Designing an antibody Fv against a hemerythrin-like protein

The target is a hemerythrin-like domain-containing protein from Flavobacteriales.

Target sequence: MNTIISNPKTELLLGASLTVLHQESREWLDTVDFWRDEVKFFATILDKREVKKSEYGRMLNHLDKVHENLFDYLTEDIKRHENLLARLERGEKGISDGEYREEHRRLHDSMVLFENDIKEFKKMVFGYVKKL

Starting heavy (HC) and light (LC) variable domains, each numbered sequentially: VH: QVQLQQSGPRLVRPSQTLSLTCAISGDSVDNDIRTWSWIRQSPSRGLEWLGRTYYSEKWKNKYAVSVESRITVNPDTSRNQFTLQLNSVTPEDTALYYCARARSPTILFRYFAYWGQGTLVTVSS VL: QSALTQPASVSGSPGQSITISCTGTSSDVIGITPVHWYQQHPDKAPKVLLYENSKRASGVSSRFSGSKSGNTASLTISGLQAEDQADYHCQSVNSNAEPVFGGGTKLTVL

In silico complex, binder last:
């Protein structure tokens, strides 16, 4: 067997109803909205002059802005994915169930990557704030 | 089978507008799970993405920051093609230009599975 | 915006394994965005070889493999053959969601 199963949750969703996939996509939008709120809050701390005096503080401030930009694009991707679902359900030509599900898997993998990254970034910010 | 066929002038004078066309067969330019890009290649800069257009409820464009003041990418659904216009060119715009279709509609994860044949454009007096 | 850094050239003998690296800077997000790899023979357009770090495009030999660790992606070619002589490019996105390519690596098969 040459196939490696890398994510049991992803495998369970491969045969899921479109309603379940839609619910997951809506949960992703809520999650990304929360992450955007967190990085905007971090900006209130990291944009201060005293933070930007150090190289480490400037690095954290830069990474916070990078995350905000990437979360905006991730939101756009998820919203586009929801539009694709609506069009698939209407039977519009040029999109198939299989293509929609493959894009859903890609977005799921994206969410896992971003979740891990934001967790690490939050640890860096909290570690810094604790030393103030 | 998807095919991208490029056309346009190979010599452009400085300060003029570089214009290229990419004709699409086997797909539709308004297929909203696809994006349509221009990429150029030169010895000094390698491969450089210039911009894209795609349809999602309406036409949307994104351009590389380095050229965004000079570039326009236009779809043409009646001819099933898209064009590149790069204004105010200099000899530094001399490059091999490619059109390309992205494999995935996901903005952060796009890669280019289909490429045109390439057009070498020289900018000189 | 930062370019992805690749070695300018690598070489190997038939049957050997070689690895080409692709490294982003601290301002790049290569650690959380996928890396794709293209093979380009002379006078040809690039052809996608690997996508999403390690997935092989249709028809690509299992001799080609990819991995990513931190800010560095790697393309490995095992059982090197003469036909593998080409330019290789990595690609990802930057913080503005613009596609960015490495400078390219010329592979010479001795």
């Amino acid at each position: 067997m040459n196939t490696i199963i890398s994510n049991p949750k992803t495998e369970l969703l491969l045969g899921a109803s479109l309603t379940v996939l839609h619910q997951e996509s809506r949960e992703w939008l809520d999650t990304v909205d929360f992450w955007r709120d967190e990085v905007k809050f971090f900006a209130t701390i990291l944009d201060k002059r005293e933070v930007k005096k150090s190289e480490y503080g400037r690095m954290l401030n830069h990474l916070d802005k990078v995350h905000e930009n990437l979360f905006d694009y991730l939101t756009e991707d998820i919203k586009r994915h929801e539009n694709l679902l609506a069009r698939l359900e209407r039977g519009e030509k040029g999109i198939s169930d299989g293509e929609y599900r493959e894009e859903h898997r890609r977005l799921h993998d994206s969410m896992v990557l971003f979740e891990n990254d934001i967790k690490e970034f939050k640890k860096m910010v909290f570690g810094y704030v604790k030393k103030l | 089978q998807v095919q991208l066929q490029q056309s346009g002038p190979r010599l452009v004078r400085p300060s003029q507008t570089l214009s290229l066309t990419c004709a699409i067969s086997g797909d539709s330019v308004d297929n909203d799970i696809r994006t349509w890009s221009w990429i150029r290649q030169s010895p000094s800069r390698g491969l450089e993405w210039l911009g894209r257009t795609y349809y999602s409820e309406k036409w949307k464009n994104k351009y590389a920051v380095s050229v965004e003041s000079r570039i326009t990418v236009n779809p043409d659904t009646s001819r099933n093609q898209f064009t590149l216009q790069l204004n105010s060119v200099t000899p530094e715009d001399t490059a091999l230009y490619y059109c390309a279709r992205a494999r995935s509609p996901t903005i952060l994860f796009r890669y280019f599975a289909y490429w045109g044949q390439g057009t070498l454009v020289t900018v000189s007096s | 915006q930062s370019a992805l850094t690749q070695p300018a050239s690598v070489s190997g003998s038939p049957g050997q394994s070689i690895t080409i690296s692709c490294t982003g800077t601290s301002s790049d997000v290569i650690g959380i965005t996928p890396v794709h790899w293209y093979q380009q023979h002379p006078d040809k357009a690039p052809k996608v070889l690997l996508y999403e770090n390690s997935k092989r495009a249709s028809g690509v030999s299992s001799r080609f493999s990819g991995s990513k660790s931190g800010n560095t992606a790697s393309l490995t070619i095992s059982g090197l053959q003469a036909e593998d002589q080409a330019d290789y490019h990595c690609q990802s996105v930057n913080s503005n969601a613009e596609p960015v390519f490495g400078g390219g690596t010329k592979l010479t098969v001795l």

All structures and binding effects described here are computed rather than measured.

If the binder undergoes HC Ser104His/HC Ile107Leu/LC Ala97Tyr, its complex with the target is predicted to form far less readily. In the starting design, HC Ser104 hydrogen-bonds to target Glu103, HC Ile107 rests against target Tyr73 and Asp77, and LC Ala97 also meets Tyr73. The variant has no reliable modelled pose. Two small side chains become rings, so crowding is plausible, but no single replacement can be blamed. The starting design remains the parent.

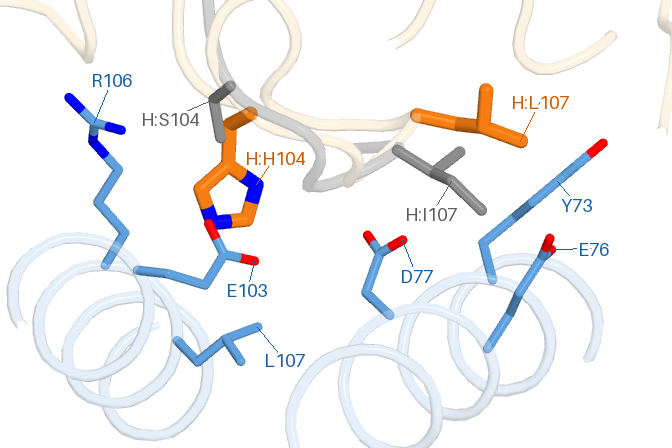
HC Ile107Leu and HC Ser104His near target Tyr73, Asp77, Glu103 and Arg106, with old side chains in gray, new ones in orange and target residues in blue. Each close-up shows one of several predicted models, with close polar atoms joined by dashes; the text counts only contacts that most of the models share.

Applied to this binder, HC Ile33Trp/HC Tyr55Val/HC Ile107Leu is predicted to be neutral for binding. The tryptophan keeps isoleucine's contacts with target Leu84 and Glu99 and adds Ile95, Tyr100 and Glu103. HC position 55 makes no lasting contact either way, and HC Leu107 retains the backbone hydrogen bond to target Asp77. Elsewhere, one salt bridge gives way to another. The wider footprint brings no clear gain, and the parent stays.

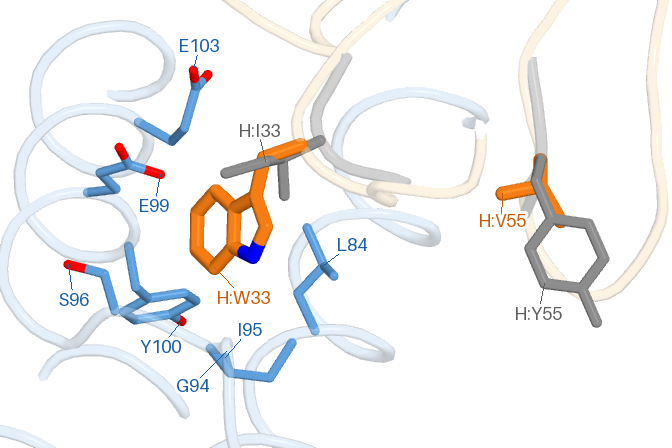
HC Ile33Trp and HC Tyr55Val, shown with target Leu84, Ile95, Glu99 and Tyr100.

Once HC Asp32Glu/HC Arg34Ser is made, the predicted interaction is severely undermined. The parent has salt bridges from HC Asp32 to target Arg87 and from HC Arg34 to target Glu99, while the variant cannot be placed with confidence. Serine gives up the charge that pairs with Glu99, a likely cost, though the longer acid may also fit poorly. Both replacements are dropped.

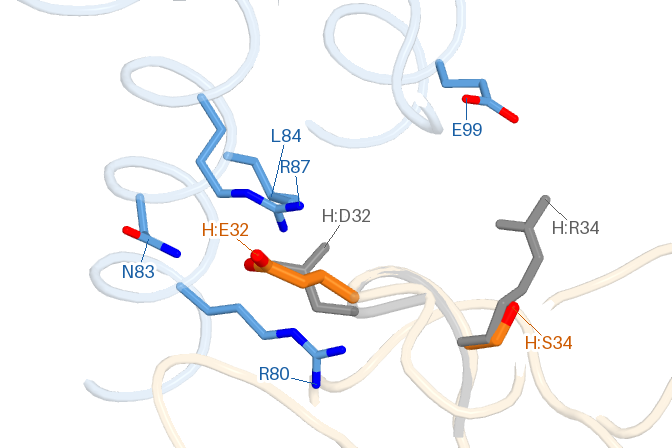
HC Asp32Glu/HC Arg34Ser laid onto the parent's pose, with target Arg87 and Glu99.

Due to HC Ser56Asp/HC Pro105Thr/HC Phe109Tyr, the modelled interaction is reinforced. HC Ser56 only grazes target Arg80, whereas aspartate settles against it with a complementary charge. HC Thr105 keeps proline's contact with Arg80 and donates a hydrogen bond to target Glu103, which proline cannot do. The ring at HC position 109 shifts from target Ser110 to Arg106. Any of these could contribute, and all three enter the new parent.

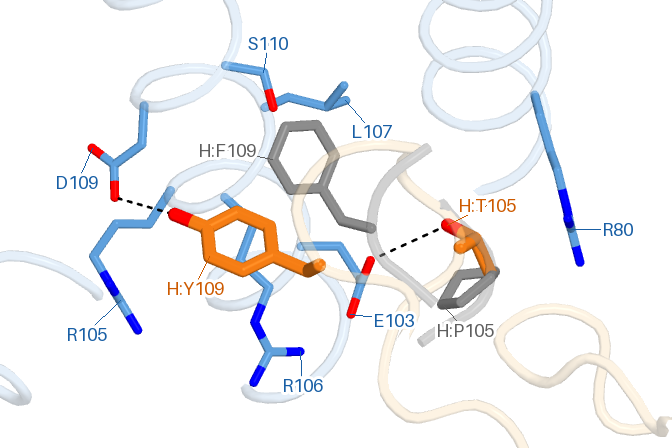
HC Phe109Tyr and HC Pro105Thr, with target Arg80, Glu103, Arg106 and Ser110.

For LC Ile32Tyr, the predicted effect on binding is strongly unfavorable. Tyrosine meets the same target residues as isoleucine: Leu70, Phe114 and Asp117. Elsewhere, polar contacts appear and HC Ser104 loses its packing against target Arg106, which hardly explains so large a drop. This mostly hydrophobic patch may suit a compact aliphatic side chain better than a long, hydroxyl-tipped ring. Isoleucine stays.

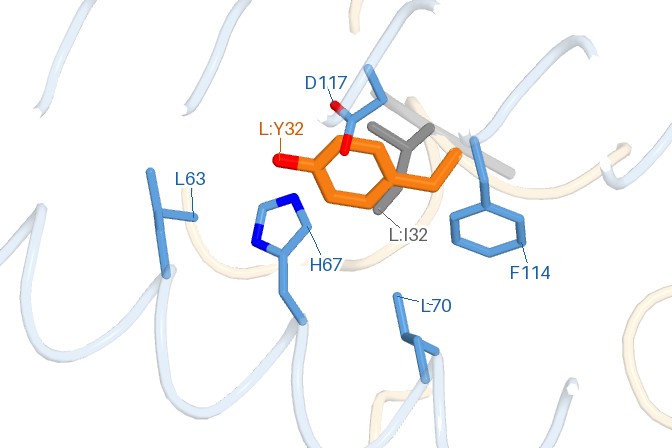
LC Ile32Tyr beside target Leu70, Phe114 and Asp117.

If the parent undergoes HC Ser104Thr/HC Ile107Pro, the complex is expected to form much less readily. Threonine loses serine's hydrogen bond to target Glu103 and its packing against Arg106. Proline, which has no backbone NH, touches target Asp77 but loses isoleucine's backbone hydrogen bond to it, along with the Tyr73 contact. Either set of losses could loosen this loop, CDR-H3, and neither replacement is kept.

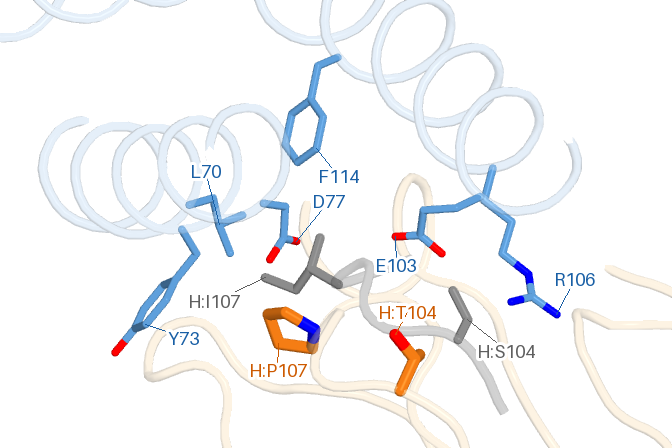
HC Ile107Pro and HC Ser104Thr, with target Tyr73, Asp77, Glu103 and Arg106.

Applied to the parent, HC Arg103Gln is predicted to leave binding about the same. The arginine sits near another positive charge, target Arg106, while glutamine only brushes that residue and target Glu103. Removing the apparent repulsion seems insufficient by itself, and the parent is unchanged.

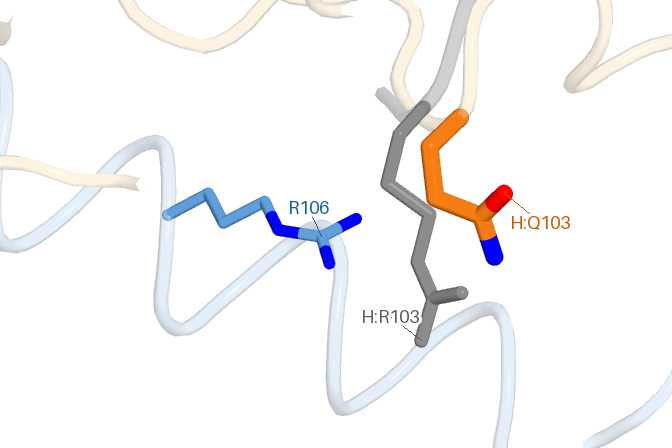
HC Arg103Gln beside target Arg106.

Once HC Glu57Met/HC Thr106His is made, the computed interaction is weakened. Methionine still lies against target Asn83 but loses glutamate's hydrogen bond to it. Histidine leans on target Leu107, where threonine lightly touches that residue and several polar neighbors. The lost bond or an awkward ring could be responsible, and the variant is set aside.

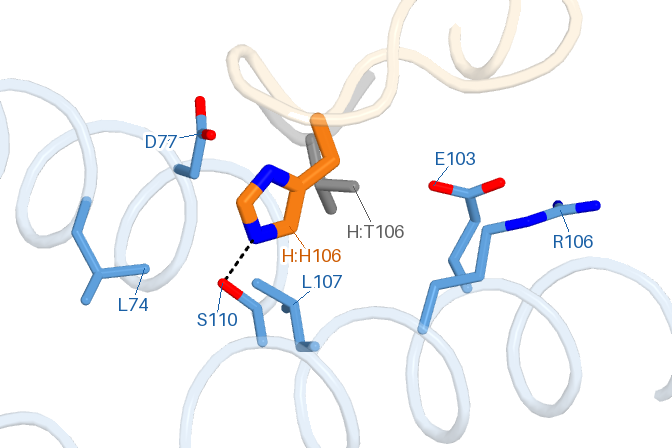
HC Thr106His among target Asp77, Glu103, Arg106, Leu107 and Ser110.

Due to HC Tyr109Lys, the predicted interaction is greatly undermined. Tyrosine lies against target Arg106, and no dependable pose emerges with lysine. Both phenylalanine and tyrosine are accommodated here, so the likely trouble is losing the ring, placing a positive charge beside an arginine, or both. Tyrosine is retained.

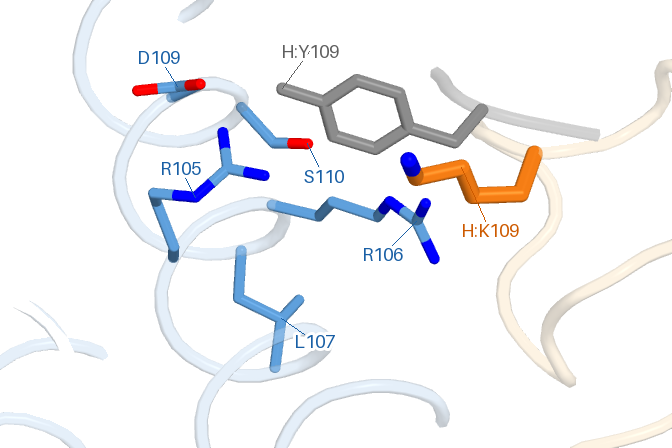
HC Tyr109Lys laid onto the parent's pose, with target Arg105, Arg106 and Asp109.

For HC Arg103Pro, the predicted effect on binding is favorable. Proline removes the positive charge near target Arg106 and scarcely touches that residue. Since glutamine also removes the charge without benefit, proline may help by restricting the loop's shape. New contacts appear elsewhere: HC Asp32 with target Leu84, HC Ile33 with target Glu103, and a hydrogen bond from HC Thr105 to target Arg80. LC Ser95 loses touch with target Val66. This variant becomes the parent.

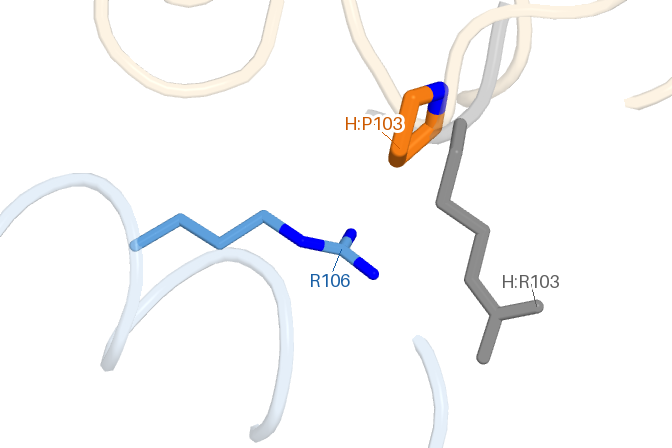
HC Arg103Pro beside target Arg106.

If the binder undergoes HC Asn31His/HC Thr106Ile, the complex is predicted to form more readily. Asparagine barely reaches target Glu99, while histidine rests against it and forms a hydrogen bond. At HC position 106, threonine contacts target Asp77, and isoleucine extends to Glu103, Arg106 and Leu107 as well, plausibly fitting between the leucine and the carbon stems of the charged residues. Both replacements carry forward, their separate contributions unknown.

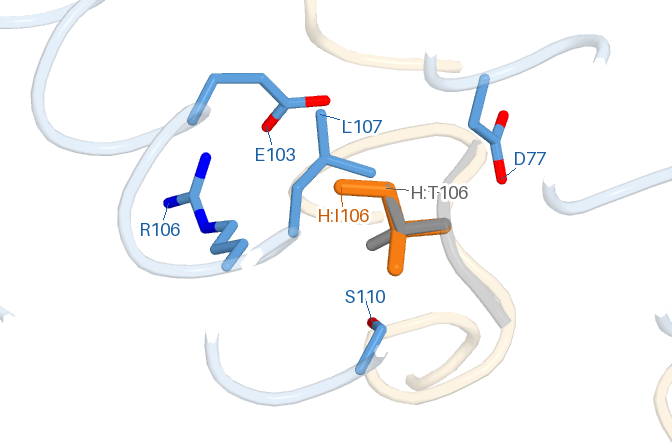
HC Thr106Ile among target Asp77, Glu103, Arg106 and Leu107.

Applied to this parent, HC Val29Ile/HC Thr35Ser/HC Ile106Thr is predicted to be detrimental to binding. HC positions 29 and 35 have no persistent target contact before or after. Restoring threonine loses the packing against target Glu103 and Arg106, while hydrogen bonds elsewhere rearrange. This fits a preference for isoleucine, although the other replacements could act indirectly. The parent stands.

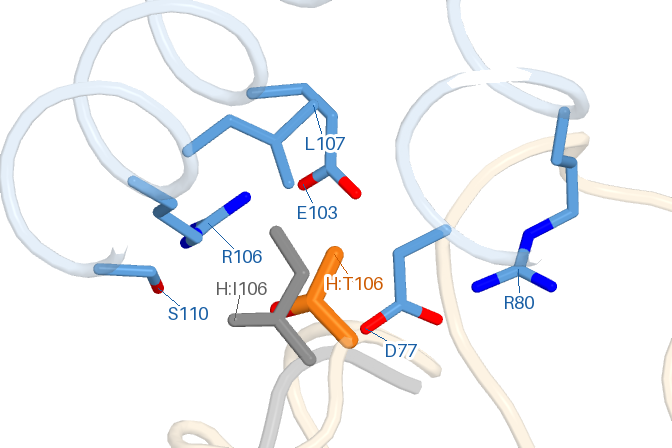
HC Ile106Thr among target Asp77, Glu103, Arg106 and Leu107.

Once HC Ile33Leu/HC Ile106Val/HC Leu108Ser is made, the modelled interaction is undermined. HC Leu33 gains target Ile95 but loses Leu84 and a backbone hydrogen bond to Arg80. The smaller HC Val106 keeps only target Leu107. HC Ser108 hydrogen-bonds to target Ser110 but gives up leucine's packing against Ser110, Leu113 and Phe114. Reduced hydrophobic contact is a reasonable explanation, and none of the three is adopted.

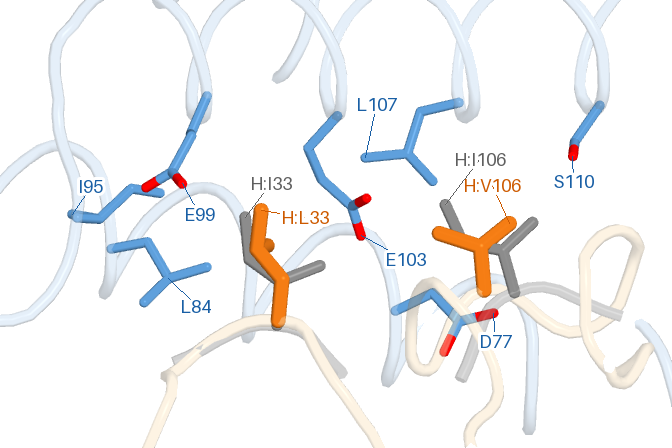
HC Ile33Leu and HC Ile106Val, with target Leu84, Ile95, Glu103 and Leu107.

With LC Lys55Asn, the predicted interaction is essentially undisturbed. Lysine lies near the similarly charged target Arg105, and asparagine makes no sustained contact. HC Ser104 regains its hydrogen bond to target Glu103, but no clear benefit follows, so lysine stays.

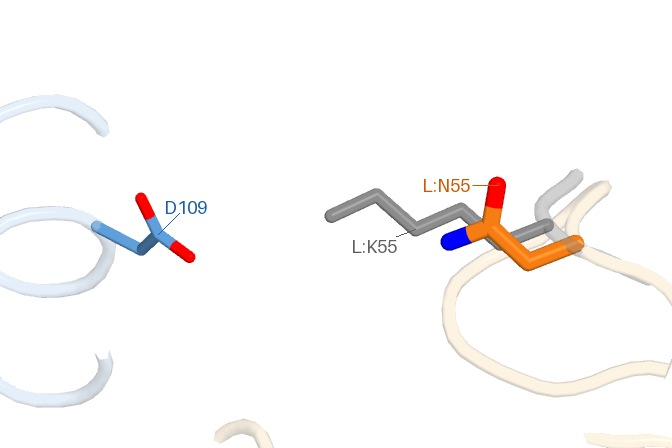
LC Lys55Asn, shown with target Asp109.

The best design carries HC Asn31His/HC Ser56Asp/HC Arg103Pro/HC Pro105Thr/HC Thr106Ile/HC Phe109Tyr and an unchanged LC. It is predicted to bind far better than the starting design, with a confidently modelled interface.

Final sequences: VH: QVQLQQSGPRLVRPSQTLSLTCAISGDSVDHDIRTWSWIRQSPSRGLEWLGRTYYDEKWKNKYAVSVESRITVNPDTSRNQFTLQLNSVTPEDTALYYCARAPSTIILYRYFAYWGQGTLVTVSS VL: QSALTQPASVSGSPGQSITISCTGTSSDVIGITPVHWYQQHPDKAPKVLLYENSKRASGVSSRFSGSKSGNTASLTISGLQAEDQADYHCQSVNSNAEPVFGGGTKLTVL

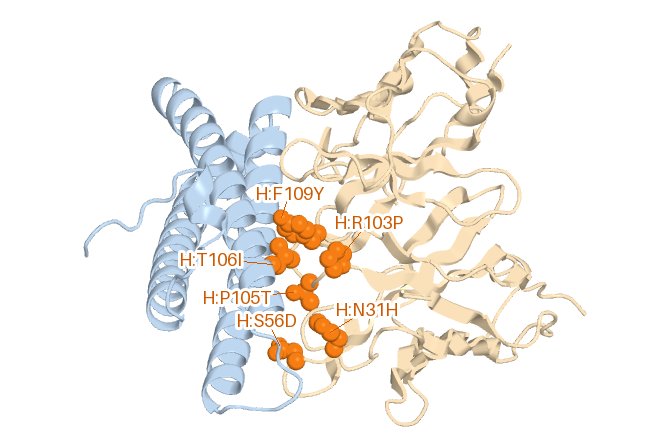
The whole final complex, with the target in pale blue, the binder in pale orange and side chains that differ from the start as orange spheres.

Against this target, the predictions favor complementary charges and hydrogen bonds at one end of the interface. Acidic HC Asp32 and HC Asp56 pair with target Arg87 and Arg80, HC His31 and HC Arg34 engage target Glu99, HC Glu57 bonds to target Asn83, and HC Thr105 bonds to target Asp77 and Arg80. Further along the helices, they favor aliphatic side chains: HC Ile106 against target Leu107, HC Ile107 against target Leu70 and Tyr73, and HC Leu108 and LC Ile32 around target Phe114. They also favor an aromatic ring at HC position 109, beside target Arg106, and proline at HC position 103.

The clearest things to avoid are lysine at HC position 109 and tyrosine at LC position 32. Combined replacements suggest further caution about disturbing the salt bridges, enlarging HC Ser104, putting proline at HC position 107, or shrinking HC Ile106 and HC Leu108. Merely removing a positive charge near target Arg105 or Arg106 brings no clear predicted gain.